The target was a DUF2452 domain-containing protein from Bacteroidota.

Target sequence: MEEQTNMQLEQIRKQIELLALQAHEIQKRKDLSLTIYSAKLSFKPNIGQTYYLYQKQDDTHLLSLVSPKEWGPSGPFKKFVAAVQLLADHTWKEL

Starting binder sequence: SLGDLTLEQAIKVLEALVKYMEENPNSPATIEYREYYENMLDGLENIDDYSDEDIHIAILNLIIVAARSPEFRPIIEKVLNQ

In silico complex, binder last:
Amino acid sequence: MEEQTNMQLEQIRKQIELLALQAHEIQKRKDLSLTIYSAKLSFKPNIGQTYYLYQKQDDTHLLSLVSPKEWGPSGPFKKFVAAVQLLADHTWKEL
Amino acid sequence: SLGDLTLEQAIKVLEALVKYMEENPNSPATIEYREYYENMLDGLENIDDYSDEDIHIAILNLIIVAARSPEFRPIIEKVLNQ
């Protein structure tokens, strides 16, 4: 009885930890999607396509089909933020 | 590096690429690249507050994507060696 109760409590603790991780991931996707929607897009992105998010020197963001390797070390950006993918629900996933 | 091109150089390269695509409308490279090119131009035409820097970066994006094609790469190199 005590061993069975301890196993149930351990299972519940693991379920709570999993839910916390899932909530964190949902918040990350929401934050990423808001950042991308605030960026200047000079194109209409395609569902399933990988893009690269950059921070410009003025701290605004830009989404580009061109990878950091293709831009090279002299690319015009302050930093590379993430590779991202447009999902069918029109939100963005960090890759 | 193509990321180093000045706006003047980038415009010359883009003009050469557009001329090539007009002369070769059915080439596999032209067909694949045209959707990306037209999507980018439509985006630029619909936004009122692009800076000169934003236009320069957009043209560099177009050129670097075109350079993925072995068909377009010699055209880019020819312009830049003039």
């Amino acid at each position: 009885m005590e061993e069975q109760t301890n196993m149930q409590l351990e299972q519940i603790r693991k379920q709570i930890e999993l839910l916390a991780l899932q909530a964190h991931e949902i918040q990350k996707r929401k934050d990423l999607s808001l950042t991308i929607y605030s960026a200047k897009l000079s194109f209409k992105p395609n569902i399933g396509q990988t893009y690269y998010l950059y921070q410009k020197q003025d701290d605004t963001h830009l989404l580009s089909l061109v990878s950091p390797k293709e831009w090279g070390p002299s690319g015009p950006f302050k930093k590379f933020v993430a590779a991202v993918q447009l999902l069918a629900d029109h939100t963005w996933k960090e890759l | 590096s193509l990321g180093d091109l000045t706006l003047e150089q980038a415009i010359k390269v883009l003009e050469a690429l557009v001329k090539y695509m007009e002369e070769n409308p059915n080439s596999p490279a032209t067909i694949e690249y045209r959707e990306y090119y037209e999507n980018m131009l439509d985006g630029l035409e619909n936004i009122d507050d692009y800076s000169d820097e934003d236009i320069h970066i957009a043209i560099l994006n177009l050129i670097i994507v075109a350079a993925r094609s072995p068909e377009f790469r010699p055209i880019i190199e020819k312009v830049l060696n003039q």

All structures were generated computationally, and effects on binding were predicted by scoring them, not measured.

The first trial, N61Y in helix 3 of the binder, scored below the starting design, which remained the parent. Neither sequence could be placed reliably on the target, so contacts could not explain the result.

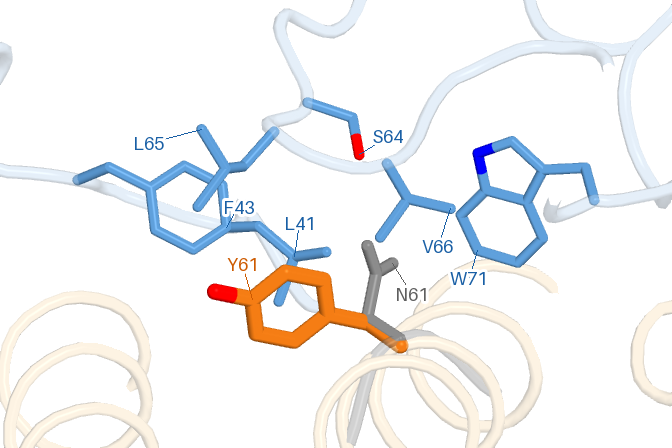
N61Y near target F43, S64, V66 and W71, with the old binder laid onto the new pose, the old side chain gray, the new one orange and target residues blue. Here and below, any dashes link polar atoms that lie close in one sampled model; a bond that most other predictions lack is treated as absent in the text.

The second trial, D49S+N61Y, added a loop change to the same tyrosine and was also predicted to be deleterious. Removing the loop's aspartate charge did not rescue the design, and the binding mode stayed unresolved.

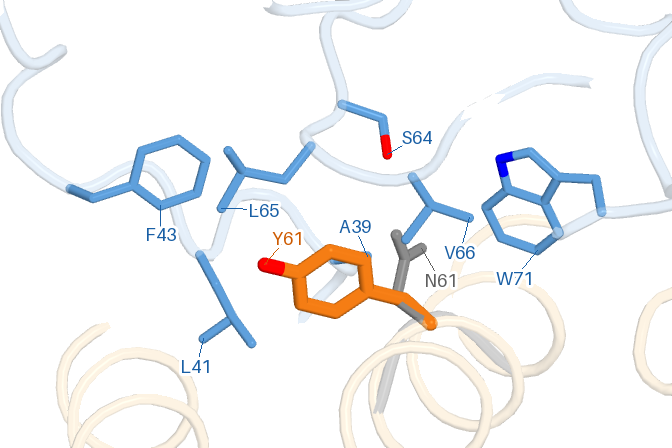
N61Y near target L41, F43, S64 and W71, with the old binder laid onto the new pose.

I47G+N61E+I64H was predicted to be about neutral. It replaced two hydrophobic side chains, in a loop and in helix 3, and put a charge on that helix. No dependable pose emerged, and the changes were not kept.

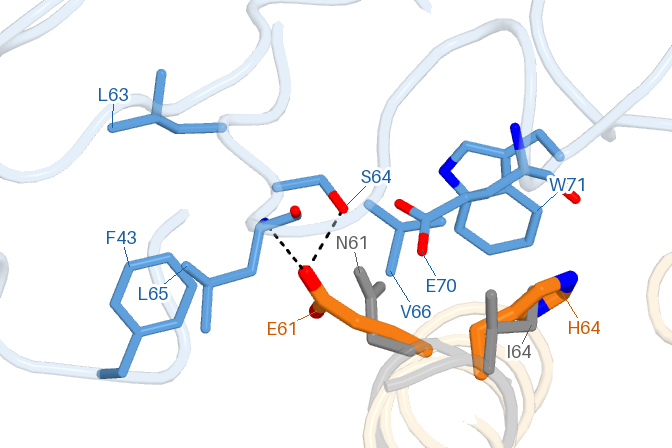
N61E+I64H near target S64, V66, E70 and W71.

With L41V+Y50D, predicted affinity rose, and the variant became the parent. A defined interface appeared, in which the binder's loop residue D50 formed a salt bridge with target K40, while V41 in helix 2 made no persistent contact. The charge pair may have helped to fix the binder's orientation, although an indirect contribution from the smaller valine could not be excluded.

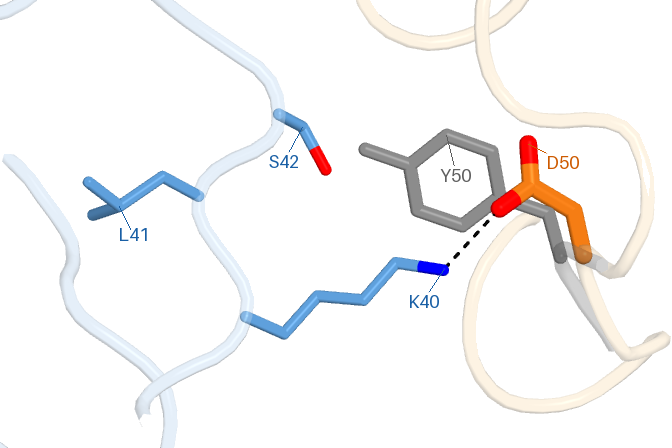
Y50D beside target K40, L41 and S42.

I57Y+L60V+I64L, all in helix 3, produced a large predicted loss. In the parent, I57 lay against target L62, P76 and F77, L60 against target W71, and I64 against target V66, E70 and W71. The variant had no reliable pose. This largely nonpolar surface probably demanded particular shapes as well as hydrophobicity, though no single change could be blamed.

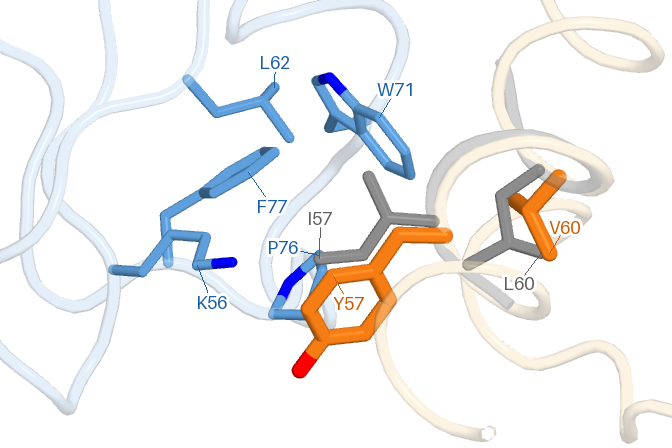
I57Y+L60V near target L62, W71, P76 and F77.

N39R+N61S was inferior by the score. In helix 2, N39 had contacted target F43 and K44 and hydrogen-bonded to the K44 backbone, whereas arginine retained only F43. Binder N61 had hydrogen-bonded to target S64 and rested on V66 and W71, whereas serine retained only W71. The binder also shifted, separating its I47 and D54 from target K40 and its I57 from target L62. Either lost hydrogen bond might have been holding it in register.

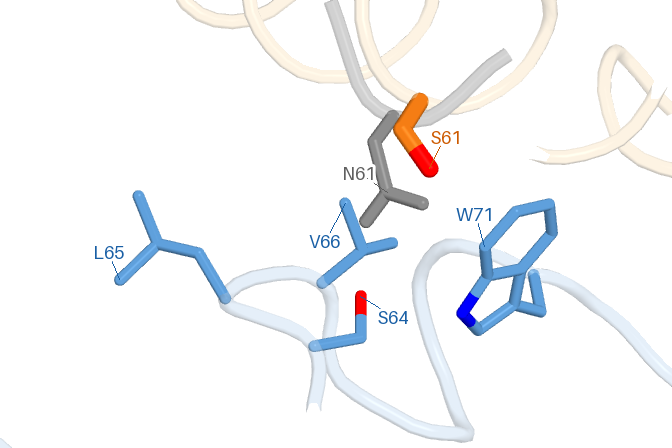
N61S near target S64, L65, V66 and W71.

E8D+I47E+F72L left predicted affinity essentially unchanged and was not carried forward. Binder positions 8 and 72, in helices 1 and 4, had no lasting contact with the target before or after. At loop position 47, packing against target K40 gave way to a salt bridge with it. The exchange may have been even, or the other changes may have masked a benefit.

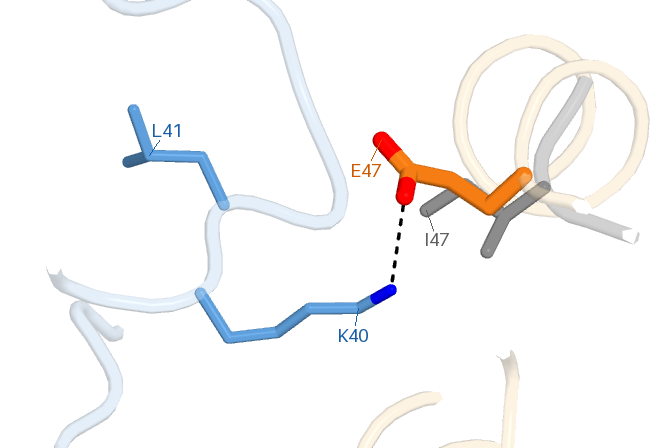
I47E beside target K40 and L41.

Predicted affinity fell sharply with N39Q+D49Y+I57S, and the binder could no longer be positioned with confidence. Its D49 had only grazed target K40, so the other changes seemed likelier causes. Glutamine lengthened the side chain that had hydrogen-bonded to the backbone of target K44, and a small polar serine replaced the isoleucine covering target L62, P76 and F77.

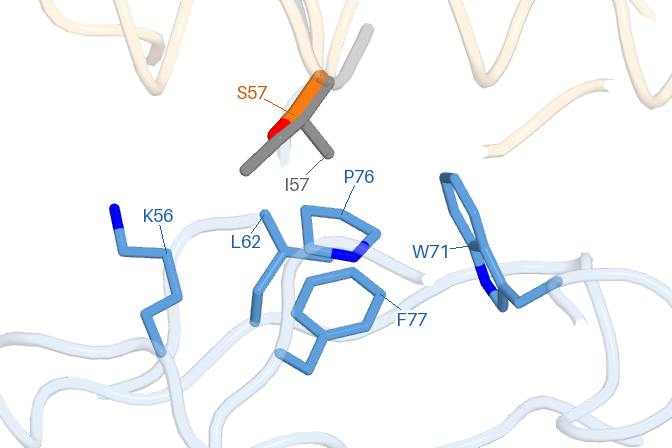
I57S near target L62, P76 and F77, with the variant laid onto the parent's pose.

D4G+I47E scored above the parent and replaced it. Binder E47 again paired with target K40, while binder D54 lost its own salt bridge to that lysine. Loop position 4 brushed target S74 both as aspartate and as glycine. Since I47E had also appeared in a neutral trial, the accompanying changes evidently mattered; glycine perhaps helped by removing a charge or loosening the loop.

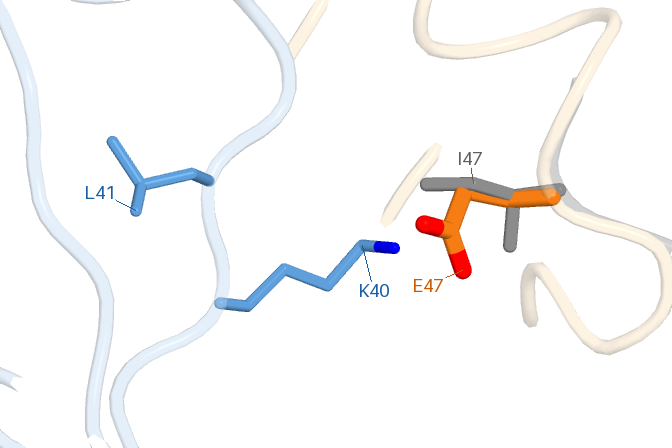
I47E with target K40 and L41.

G3A+G43V+N61S gave a predicted gain, and all three changes were retained. Both glycines had made only marginal contact. Now A3 in the N-terminal loop packed against target W71 and S74, and V43 in helix 2 against target S42 and F43. Binder S1 gained a hydrogen bond to target S74, while binder M40 lost contact with target F43. Serine at 61 gave up the hydrogen bond to target S64 and only skimmed that surface. The added nonpolar packing plausibly outweighed these losses, though the contributions were not separated.

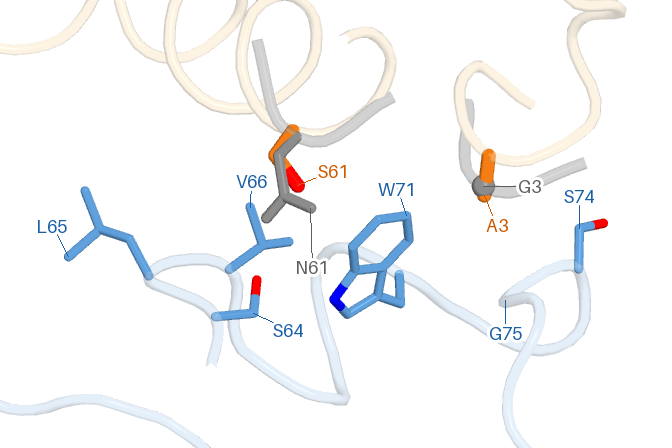
G3A+N61S near target S64, V66, W71 and S74.

A3L+D50A+R68I was predicted to be strongly deleterious and left no credible pose. It removed the salt bridge from D50 to target K40, together with two links made by R68 in helix 3: a salt bridge to target E70 and a hydrogen bond to the backbone of target L65. Nonpolar side chains could supply none of these. Leucine may also have been too bulky where alanine had met target W71 and S74.

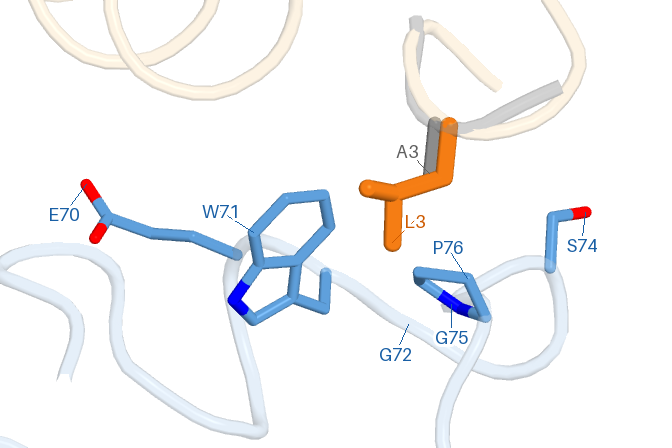
A3L near target W71, S74 and P76, with the variant laid onto the parent's pose.

M40S+L44S+R68A scored far below the parent, again without a settled binding mode. In helix 2, M40 had packed against target S42, which L44 touched only lightly, and two serines may have weakened both this face and the helix itself. A second large loss involving binder R68 suggested that its polar links mattered, although neither trial changed it alone.

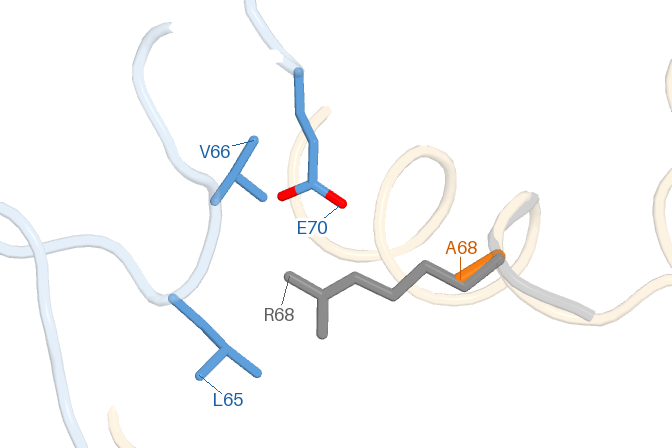
R68A near target L65, V66 and E70, with the variant laid onto the parent's pose.

The single change E35K, in helix 2, was predicted to be beneficial and was carried forward. Neither residue made steady contact with the target, although binder S61 now packed against target W71. The charge reversal presumably acted indirectly, through longer-range electrostatics or a small adjustment of the helices; the contacts did not establish how.

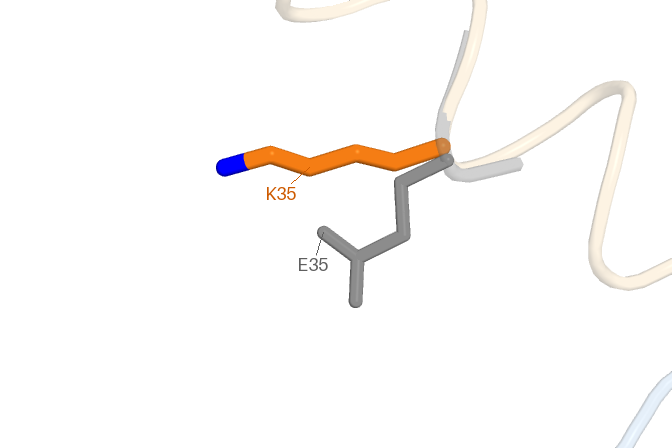
E35K on the binder, with no target residue close enough to be drawn.

S1Y+G4H+Y36I brought a predicted loss. Tyrosine at position 1 forfeited the serine's hydrogen bond to target S74, while H4 gained both a hydrogen bond and packing with that residue. In helix 2, I36 scarcely reached target L65, on which Y36 had rested, and binder M40 picked up contact with it. These offsetting exchanges offered no clear explanation.

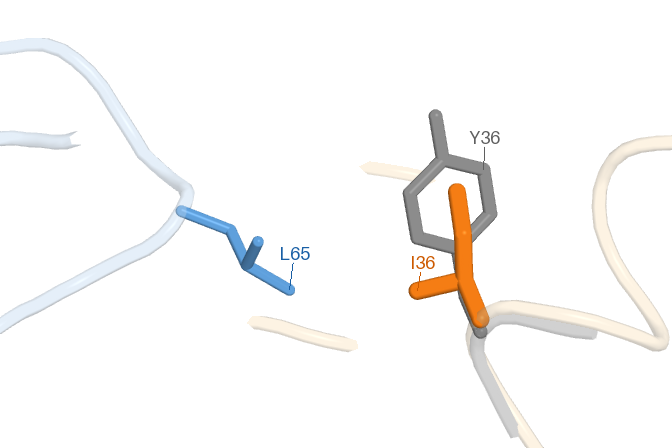
Y36I beside target L65.

T6S+Y36I+S69A was superior by the score and became the parent. Once more, I36 largely released target L65 and binder M40 packed against it. Binder loop positions 6 and 69 had no stable target contact in either form. Because this trial and the preceding one shared both a parent and Y36I, their difference lay in the other changes: S1Y+G4H may have been costly, T6S+S69A may have favored the bound conformation, or both.

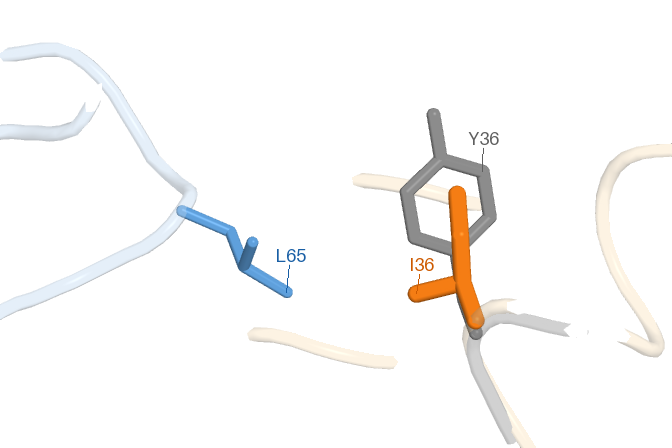
Y36I with target L65.

With M40N+D54Q+I57W, predicted affinity fell steeply. Binder M40 had spanned target S42, F43 and L65, but asparagine kept only L65. In helix 3, D54 had contacted target K40 and formed a salt bridge with target K56, which the neutral glutamine merely grazed. W57 kept the isoleucine's target partners, L62, W71, P76 and F77, yet the binder moved and its N39 lost its hold on target F43 and K44. New contacts from helix 2 to target F43, N46 and S64 apparently did not compensate. The bulky indole may have displaced the binder, compounding the loss of packing and charge pairing.

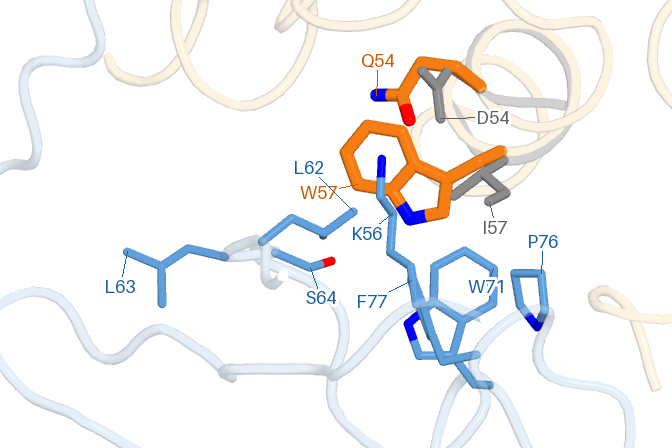
D54Q+I57W near target K56, L62, W71, P76 and F77, with the old binder laid onto the new pose.

The best design overall therefore carried G3A+D4G+T6S+E35K+Y36I+L41V+G43V+I47E+Y50D+N61S+S69A. It scored far above the starting design, and its interface was predicted with confidence.

Final binder sequence: SLAGLSLEQAIKVLEALVKYMEENPNSPATIEYRKIYENMVDVLENEDDDSDEDIHIAILSLIIVAARAPEFRPIIEKVLNQ

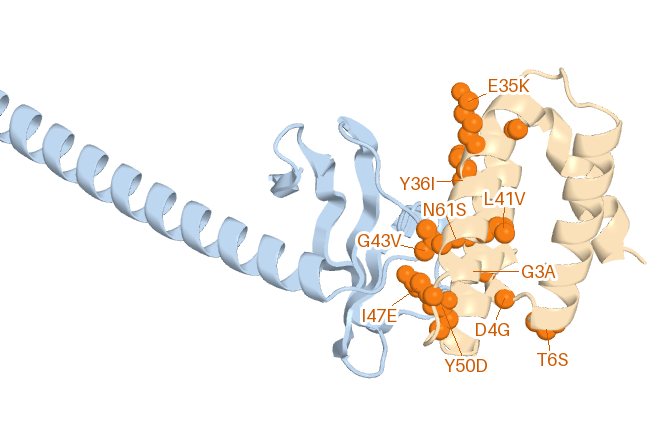
The final complex, with the target pale blue, the binder pale orange and side chains that differ from the start as orange spheres.

Taken together, the predictions favored a binder with a nonpolar face bordered by polar anchors. On helix 3, this meant aliphatic side chains: I57 against target L62, W71, P76 and F77, L60 and I64 around target W71, and V65 against target L65. Small residues at binder positions 3 and 61 completed the packing around the tryptophan. On helix 2, the favored arrangement set hydrophobic M40 and V43 over target S42 and F43, with the short amide of N39 bonded to the backbone of target K44. The preferred charges were complementary, with acids at binder positions 47 and 50 for target K40, an acid at 54 for target K56, and arginine at 68 for target E70 and the L65 backbone.

The predictions disfavored combinations that put an aromatic or small polar residue at binder position 57, made position 40 polar, lengthened N39, or removed the charges at 50, 54 or 68. Because these changes came in groups, each preference remained an inference, and the predicted gain from E35K indicated that positions outside the contact surface also deserved attention.